# Mutations at the interface between a minibinder and a phosphoesterase

Target phosphoesterase: MKNAKKGLPHDDPGNRCQRPDRPIGVISDTHGLLRPEALTLLEGCELILHLGDVGSRDQDAAILERLGELAPMVAVRGNIDTAPWADSLPMTHDFTINGWRLHLVHILAEFDPATPCDAVLHGHSHKPRNEWQDGKLLFNPGAAGKRRFRLPITLGKLWADERGLRGAILHLPL

Starting minibinder: MTPEELVREVLKEIFVDKGAKEEMTEKYIDEFLKEHFHIPPKIESMSFEEAKAYILKYNPDILEGMAREIIEEQQ

Here is the predicted structure of the unmutated complex.
């Protein structure tokens, strides 16, 4: 049992080894603004996930490049990611980390409930969410870009190890 | 009616149903289409009520947030 190498963050895109004590950074809905405070909070993460709506302009590809300087990263396409650089972003992404199955989709209503997963990581609403429903973790890191709808400016961290799949919502220190 | 014209009329009804004055809705509809919703091709085959149900299903929190902003601005 202990010799099985399951849930490595590298399995799907060729990633290797997972460090279970280092969190996964989860950021979404930057809408063209990557705040320095977000970069500070994401330091030390072993993987960074961007859940979509990176930005609609050509220069907004730089947001993913900057995040990729901190850690290996995965992004899914949000509804405003319409510039040509975003054509390479998948609408959904699945991967397994330490035996936990994560499903990334920008809009929760597009989630196919038949998808085998332990967590649905999503964005779109700009509303932070960290709750278990029907045996799945529903996790939205909130929006890390401009303040909208009087919602806080947030991102998330996720731990996936033998203690379980656990999330935290972090407010940017503005 | 084009798909965009249909979606705009649906959004107007949604915001008015939530308490917005009709004349206050246009800039929020513009923002919704620019920042929050890409009209899918399948909208072309939907009735008004089907499109309304679809948009409400996929965007409940954003629509509620925008409606609150419109209502606050009206005061």
């Amino acid at each position: 049992m202990k010799n099985a190498k399951k849930g490595l963050p590298h399995d799907d895109p060729g990633n290797r080894c997972q460090r279970p004590d280092r969190p996964i950074g989860v950021i979404s809905d930057t809408h063209g603004l990557l705040r320095p405070e977000a970069l500070t909070l994401l330091e030390g993460c072993e993987l960074i996930l961007h859940l979509g709506d990176v930005g609609s302009r050509d220069q907004d590809a730089a947001i993913l490049e900057r995040l990729g300087e901190l850690a290996p990263m995965v992004a899914v396409r949000g509804n405003i990611d319409t510039a040509p650089w975003a054509d390479s972003l998948p609408m959904t992404h699945d991967f397994t980390i330490n035996g936990w199955r994560l499903h990334l989709v920008h809009i929760l209503a597009e989630f196919d409930p038949a998808t085998p997963c332990d967590a649905v990581l999503h964005g779109h609403s700009h509303k932070p969410r960290n709750e278990w429903q029907d045996g799945k973790l529903l996790f939205n890191p909130g929006a890390a870009g401009k303040r909208r709808f009087r919602l806080p400016i947030t991102l998330g961290k996720l731990w996936a190890d033998e203690r379980g799949l656990r999330g935290a919502i972090l407010h940017l220190p503005l | 009616m084009t798909p965009e014209e249909l979606v705009r009329e649906v959004l107007k009804e949604i915001f008015v149903d939530k308490g917005a004055k009709e004349e206050m809705t246009e800039k929020y509809i513009d923002e919704f289409l620019k920042e929050h919703f890409h009209i899918p091709p399948k909208i072309e085959s939907m009735s008004f009520e089907e499109a309304k149900a679809y948009i409400l299903k996929y965007n409940p929190d954003i629509l509620e947030g925008m409606a609150r902003e419109i209502i606050e601005e009206q005061q």

All structures and binding effects described here come from computation, not measurement.

## Binder helices 4 and 2

Trial 1 makes K57S in helix 4. The starting design, which is the first template, has no reliable bound model, so K57 has no assignable contacts. In this binder, K57S reduces predicted binding. The variant cannot be placed reliably either, leaving no structural explanation.

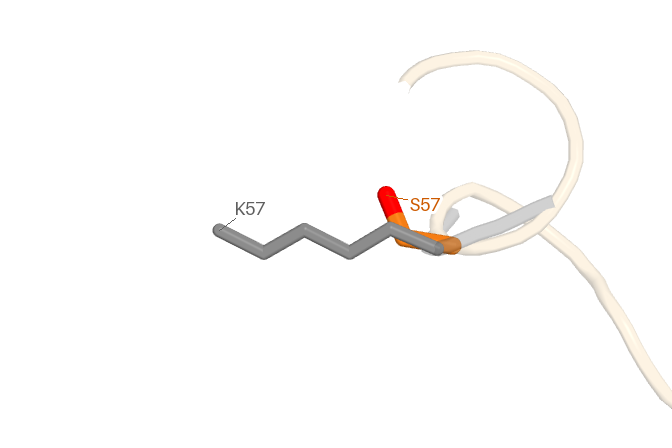
K57S, with the old binder overlaid on the new pose and no target residue near enough to draw; close-ups show old side chains in gray, new ones in orange and target residues in blue. These views use one predicted model apiece and draw its polar contacts as dashes; the description keeps to bonds found in a majority of the models.

Trial 2 makes H36F in helix 2, where the histidine's contacts are likewise unknown. The variant's predicted affinity increases, and it becomes the template. A defined complex now emerges: F36 packs against target H126, R148 and F149, and its backbone hydrogen-bonds to target N79. The less polar ring probably suits these flat side chains and helps anchor the binder.

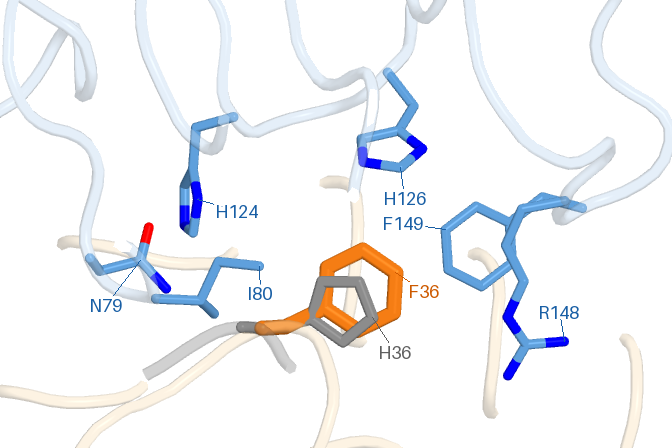
H36F with target N79, I80, H124, H126, R148 and F149.

## The face of helix 4

Trial 3, N59E, replaces an asparagine that hydrogen-bonds to target H124. The variant is predicted to bind far more weakly than the template. Its position on the target becomes uncertain, suggesting that a longer, charged side chain cannot stand in for the small amide.

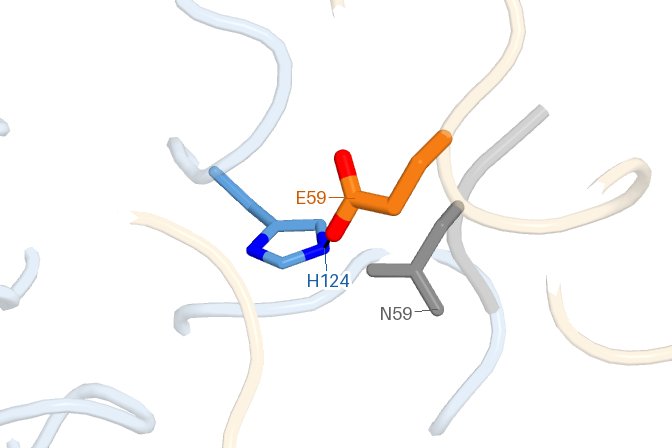
N59E with target H124.

Trial 4, N59R, puts a positive charge at the same hydrogen bond to target H124. Once it is introduced, the modelled interaction weakens sharply. Again no dependable complex results. Since both charges fare badly, the site probably requires asparagine's short reach or neutrality.

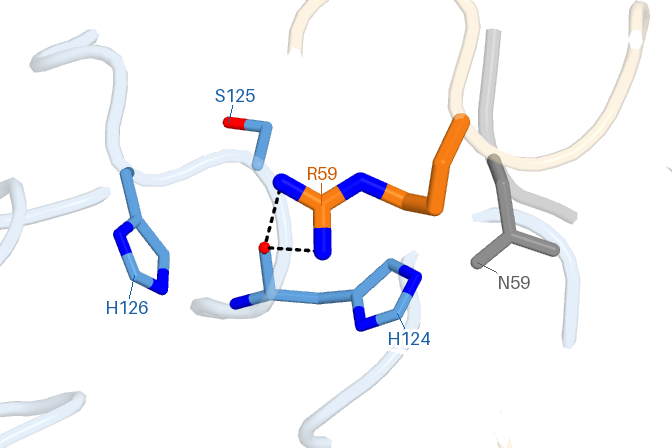
N59R with target H124, S125 and H126.

Trial 5, E69Y, removes a glutamate that rests against target F149 and hydrogen-bonds to its backbone. With this mutation, the predicted interaction is severely undermined. No reliable arrangement remains to inspect, but tyrosine may be a poor substitute for an acid beside this positively charged loop.

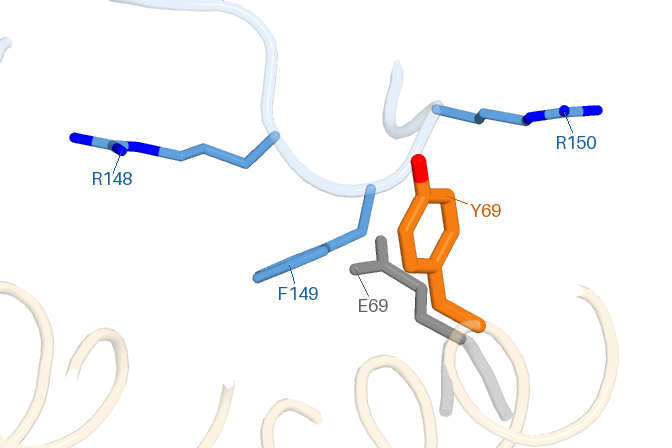
E69Y with target R148, F149 and R150.

Trial 6, K57A, shortens a lysine that only grazes target A109. Predicted binding goes down steeply, and the binder's placement becomes uncertain. So faint a contact does not explain the loss, although serine's earlier result also suggests that lysine's length or charge matters.

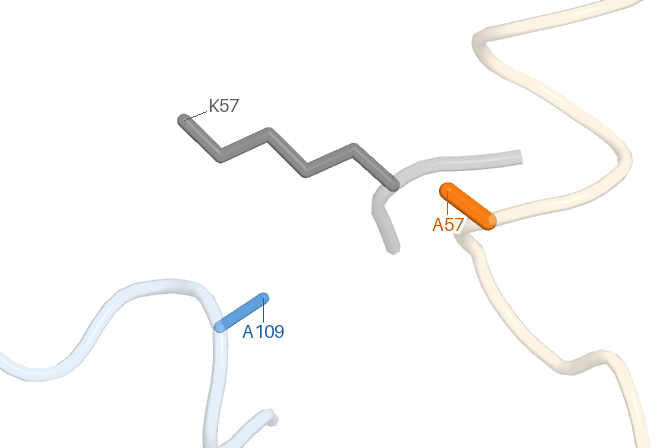
K57A with target A109.

Trial 7, Y58R, replaces a tyrosine that lies against target A109 and E110 and bonds through its backbone to target H124. In this binder, Y58R greatly boosts predicted binding and joins the template. R58 keeps the backbone hydrogen bond, packs against target I107 and forms a salt bridge with E110. Binder K57 settles onto target A109, while binder E69 loses its hydrogen bond to target F149. Pairing with E110's negative charge, which tyrosine cannot do, likely drives the gain.

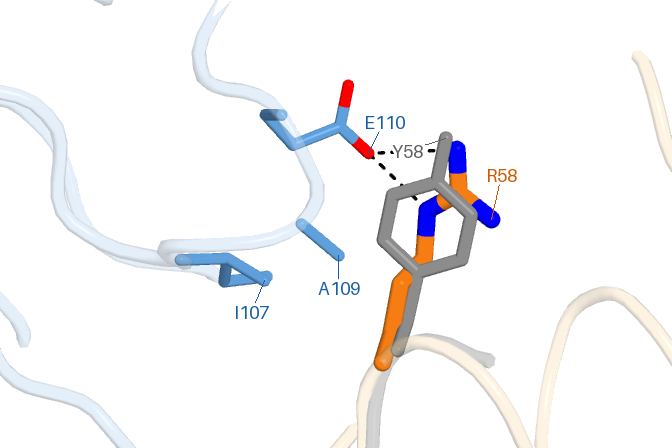
Y58R with target I107, A109 and E110.

Trial 8, D61E, lengthens an aspartate that contacts target S125. The variant's predicted affinity is roughly maintained, and the template keeps D61. Glutamate makes the same contact with the same charge, so the extra carbon apparently adds little.

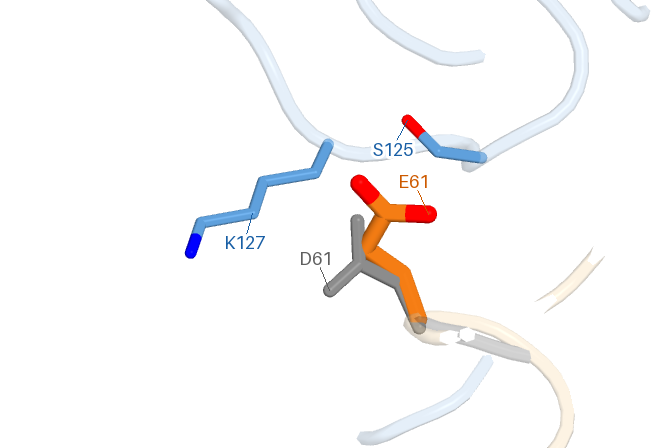
D61E with target S125 and K127.

Trial 9, E69V, changes a glutamate that still packs against target F149. Compared with the template, the variant is expected to bind more weakly. Valine hardly reaches F149, and the loss of length, charge or both may be responsible.

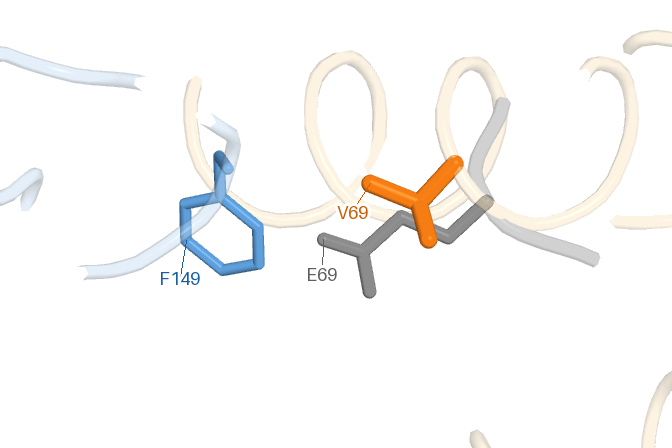
E69V with target F149.

Trial 10, G65W, adds a large side chain where glycine only brushes target F149. Once it is introduced, the modelled interaction strengthens, and the variant becomes the template. W65 packs against target R148, F149 and L151 and hydrogen-bonds to the backbone of target S125. Binder F36, I62 and M66 lose contact with F149 as R68 and E72 gain it, and binder D61 meets target K127. The indole likely fills vacant space, offering both a broad nonpolar face and a hydrogen-bond donor.

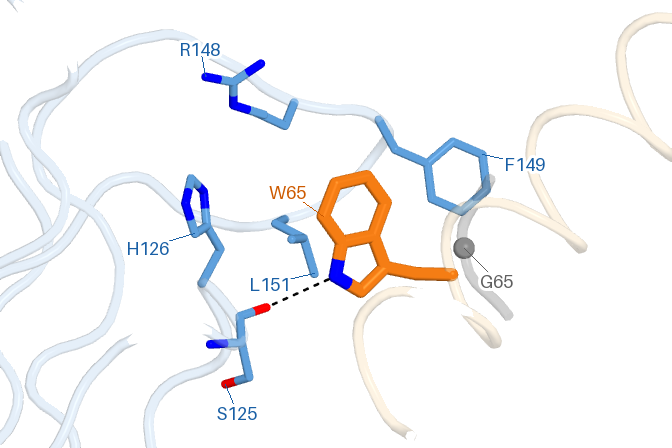
G65W with target S125, H126, R148, F149 and L151.

## Positions outside the contact surface

Trial 11 makes D17E in helix 1, at a residue with no lasting target contact. The predicted interaction is essentially preserved, and the template stays unchanged. E17 also makes no consistent contact, as fits a conservative exchange outside the interface.

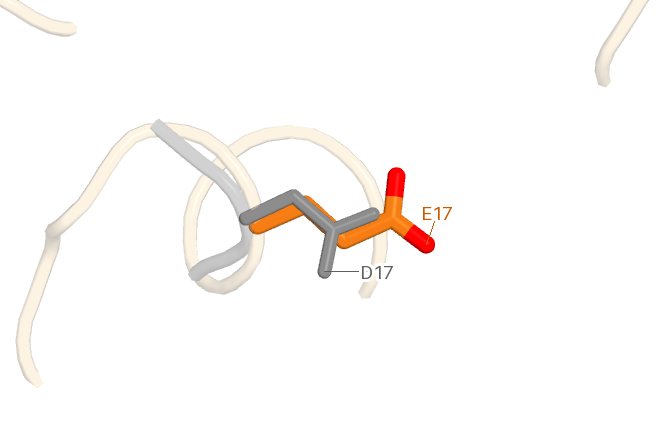
D17E, with no target residue near enough to draw.

Trial 12 makes S45N in helix 3, where the serine also has no stable contact with the target. Predicted binding falls steeply. N45 gains no contact, and the salt bridge between binder D61 and target K127 disappears. The effect is presumably indirect, and the contacts do not explain its size.

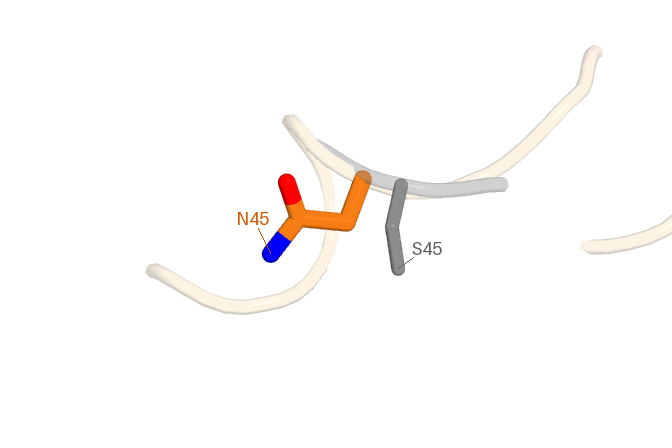
S45N, with no target residue in drawing range.

Trial 13, A51V, enlarges a helix 4 alanine that does not steadily touch the target. In this binder, A51V reduces predicted binding. V51 remains off the interface, yet binder D61 loses its packing and salt bridge with target K127, and binder W65 loses its hydrogen bond to target S125. Branched valine, less suited to helices than alanine, may shift helix 4.

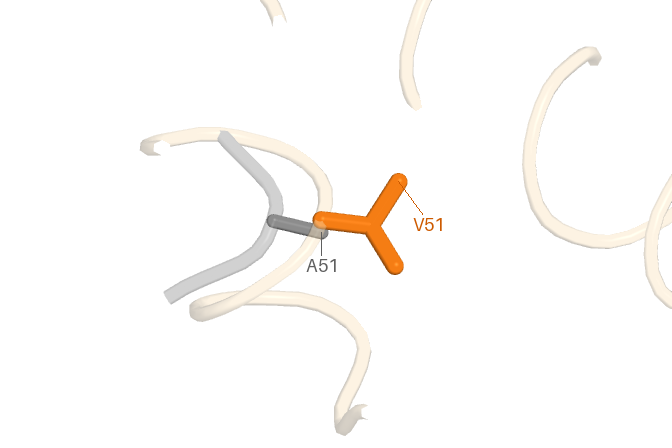
A51V, with no target residue close enough to show.

## Contacts with the target's R148–R150 loop and E110 patch

Trial 14, E72Y, replaces a helix 4 glutamate that packs against target F149 and forms a salt bridge with target R150. The variant's predicted affinity decreases. Y72 lies against R150 but cannot pair with its charge. Binder Y28 and E31 gain contact with F149, and E69 with R150. However, binder D61 loses its bridge to target K127, W65 leaves target R148 and R68 leaves F149. The new packing apparently cannot offset these losses.

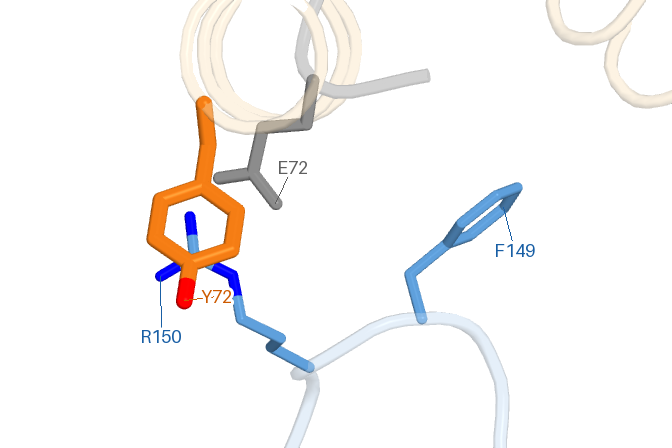
E72Y with target F149 and R150.

Trial 15, E69L, puts leucine in place of the glutamate resting on target F149. The variant is predicted to bind much more weakly than the template. L69 still packs against F149, but binder R68 no longer does, and binder D61 loses packing with target K127. Tyrosine, valine and leucine all lower predicted affinity here, suggesting that the negative charge near target R148 and R150 matters even without a direct salt bridge.

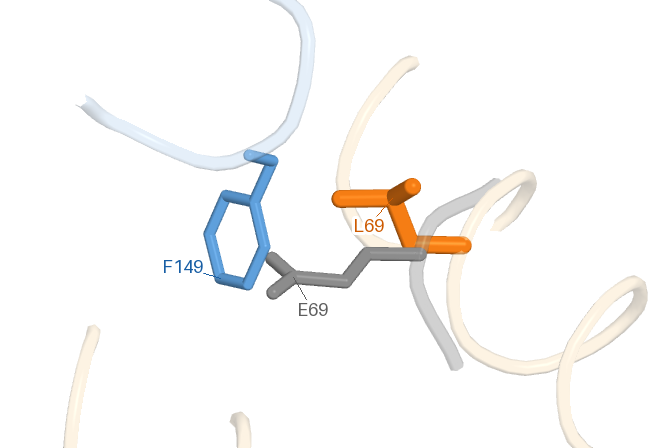
E69L with target F149.

Trial 16, R58I, removes an arginine that in this template packs against target I107 and A109 and pairs with target E110. Once it is introduced, the modelled interaction weakens greatly. I58 retains the packing and makes a backbone hydrogen bond to target H124, but the salt bridge is gone. Binder E31 also loses its bridge to target R148, and D61 its packing with target S125 and K127, while binder F36, I62 and M66 return to target F149. As with tyrosine, packing alone appears insufficient here.

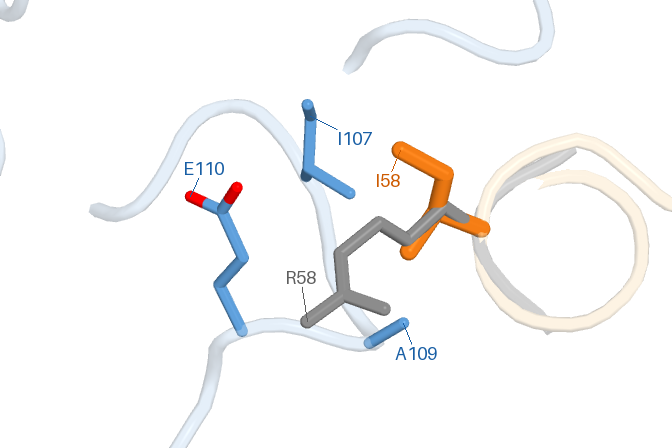
R58I with target I107, A109 and E110.

Trial 17, F36E, replaces the ring that lies against target H126 and R148, at a residue whose backbone bonds to target N79. With this mutation, the predicted interaction is badly undermined. E36 keeps the backbone bond and forms a salt bridge with R148, but the ring's packing is lost, as are neighbouring E35's packing and bridge with R148. Binder D61 leaves target S125, while I62 and M66 regain target F149. The new acid probably just displaces an existing charge partner, at the cost of a nonpolar anchor.

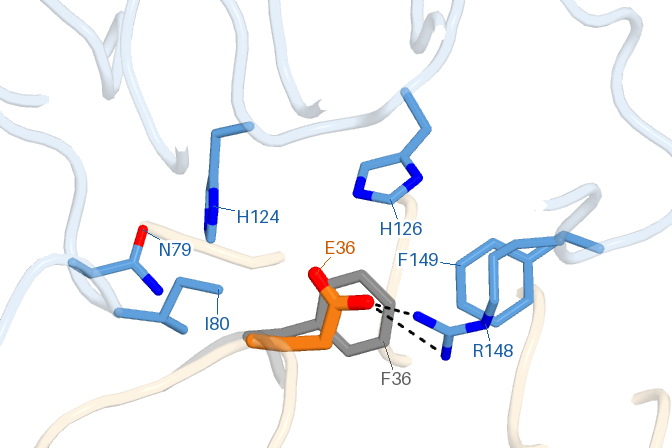
F36E with target N79, I80, H124, H126, R148 and F149.

Trial 18, E72K, reverses the charge of the glutamate that contacts target F149 and pairs with target R150. Predicted binding drops sharply. K72 places a positive charge near R150. Binder D61 loses its contacts with target K127 and W65 its hydrogen bond to target S125, although binder F36 and M66 regain F149. Repulsion likely explains why lysine costs more than neutral tyrosine.

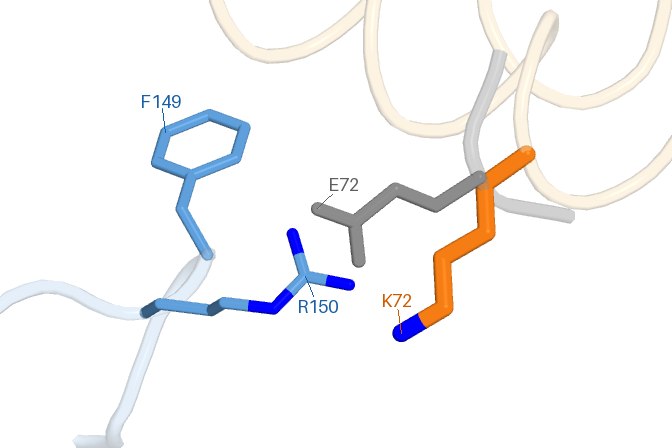
E72K with target F149 and R150.

## The complete interface

The best design carries H36F, Y58R and G65W. It has a confidently modelled interface and is predicted to bind far better than the starting design.

Final minibinder: MTPEELVREVLKEIFVDKGAKEEMTEKYIDEFLKEFFHIPPKIESMSFEEAKAYILKRNPDILEWMAREIIEEQQ

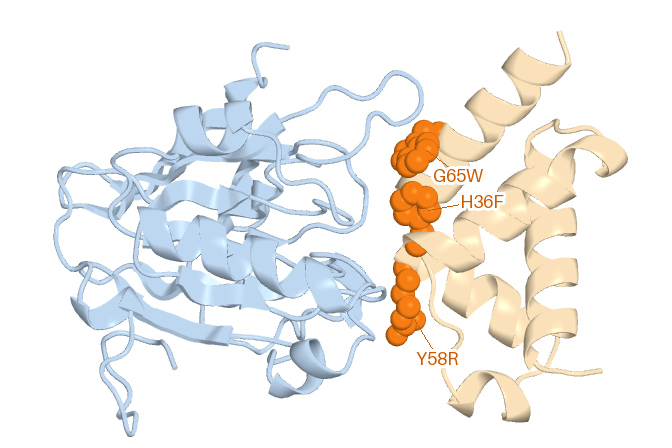
The final complex, with the target in pale blue, the binder in pale orange and side chains that differ from the start as orange spheres.

The predictions favor a binder that presents helices 2 and 4 to the target's loops, with two aromatic anchors. Position 36 favors phenylalanine against target H126 and R148. Position 65 favors tryptophan, which covers target R148, F149 and L151 while bonding to the S125 backbone.

Around these anchors, the models favor complementary charges: arginine at 58 for target E110, glutamate at 72 for target R150, and an acid at 61 near target K127. Binder E31 and E35 both pair with target R148, although neither was mutated. Asparagine at 59, bonded to target H124, lysine at 57, against target A109, and glutamate at 69, against target F149, each outperform every replacement tried.

The predictions argue against trading the charged residues at 58, 69 and 72 for nonpolar or aromatic ones, putting a positive charge beside target R150, placing long charged side chains at 59, shortening 57 or putting an acid at 36. They also favor keeping the small binder residues S45 and A51, where modest enlargement weakens modelled binding without any steady contact with the target.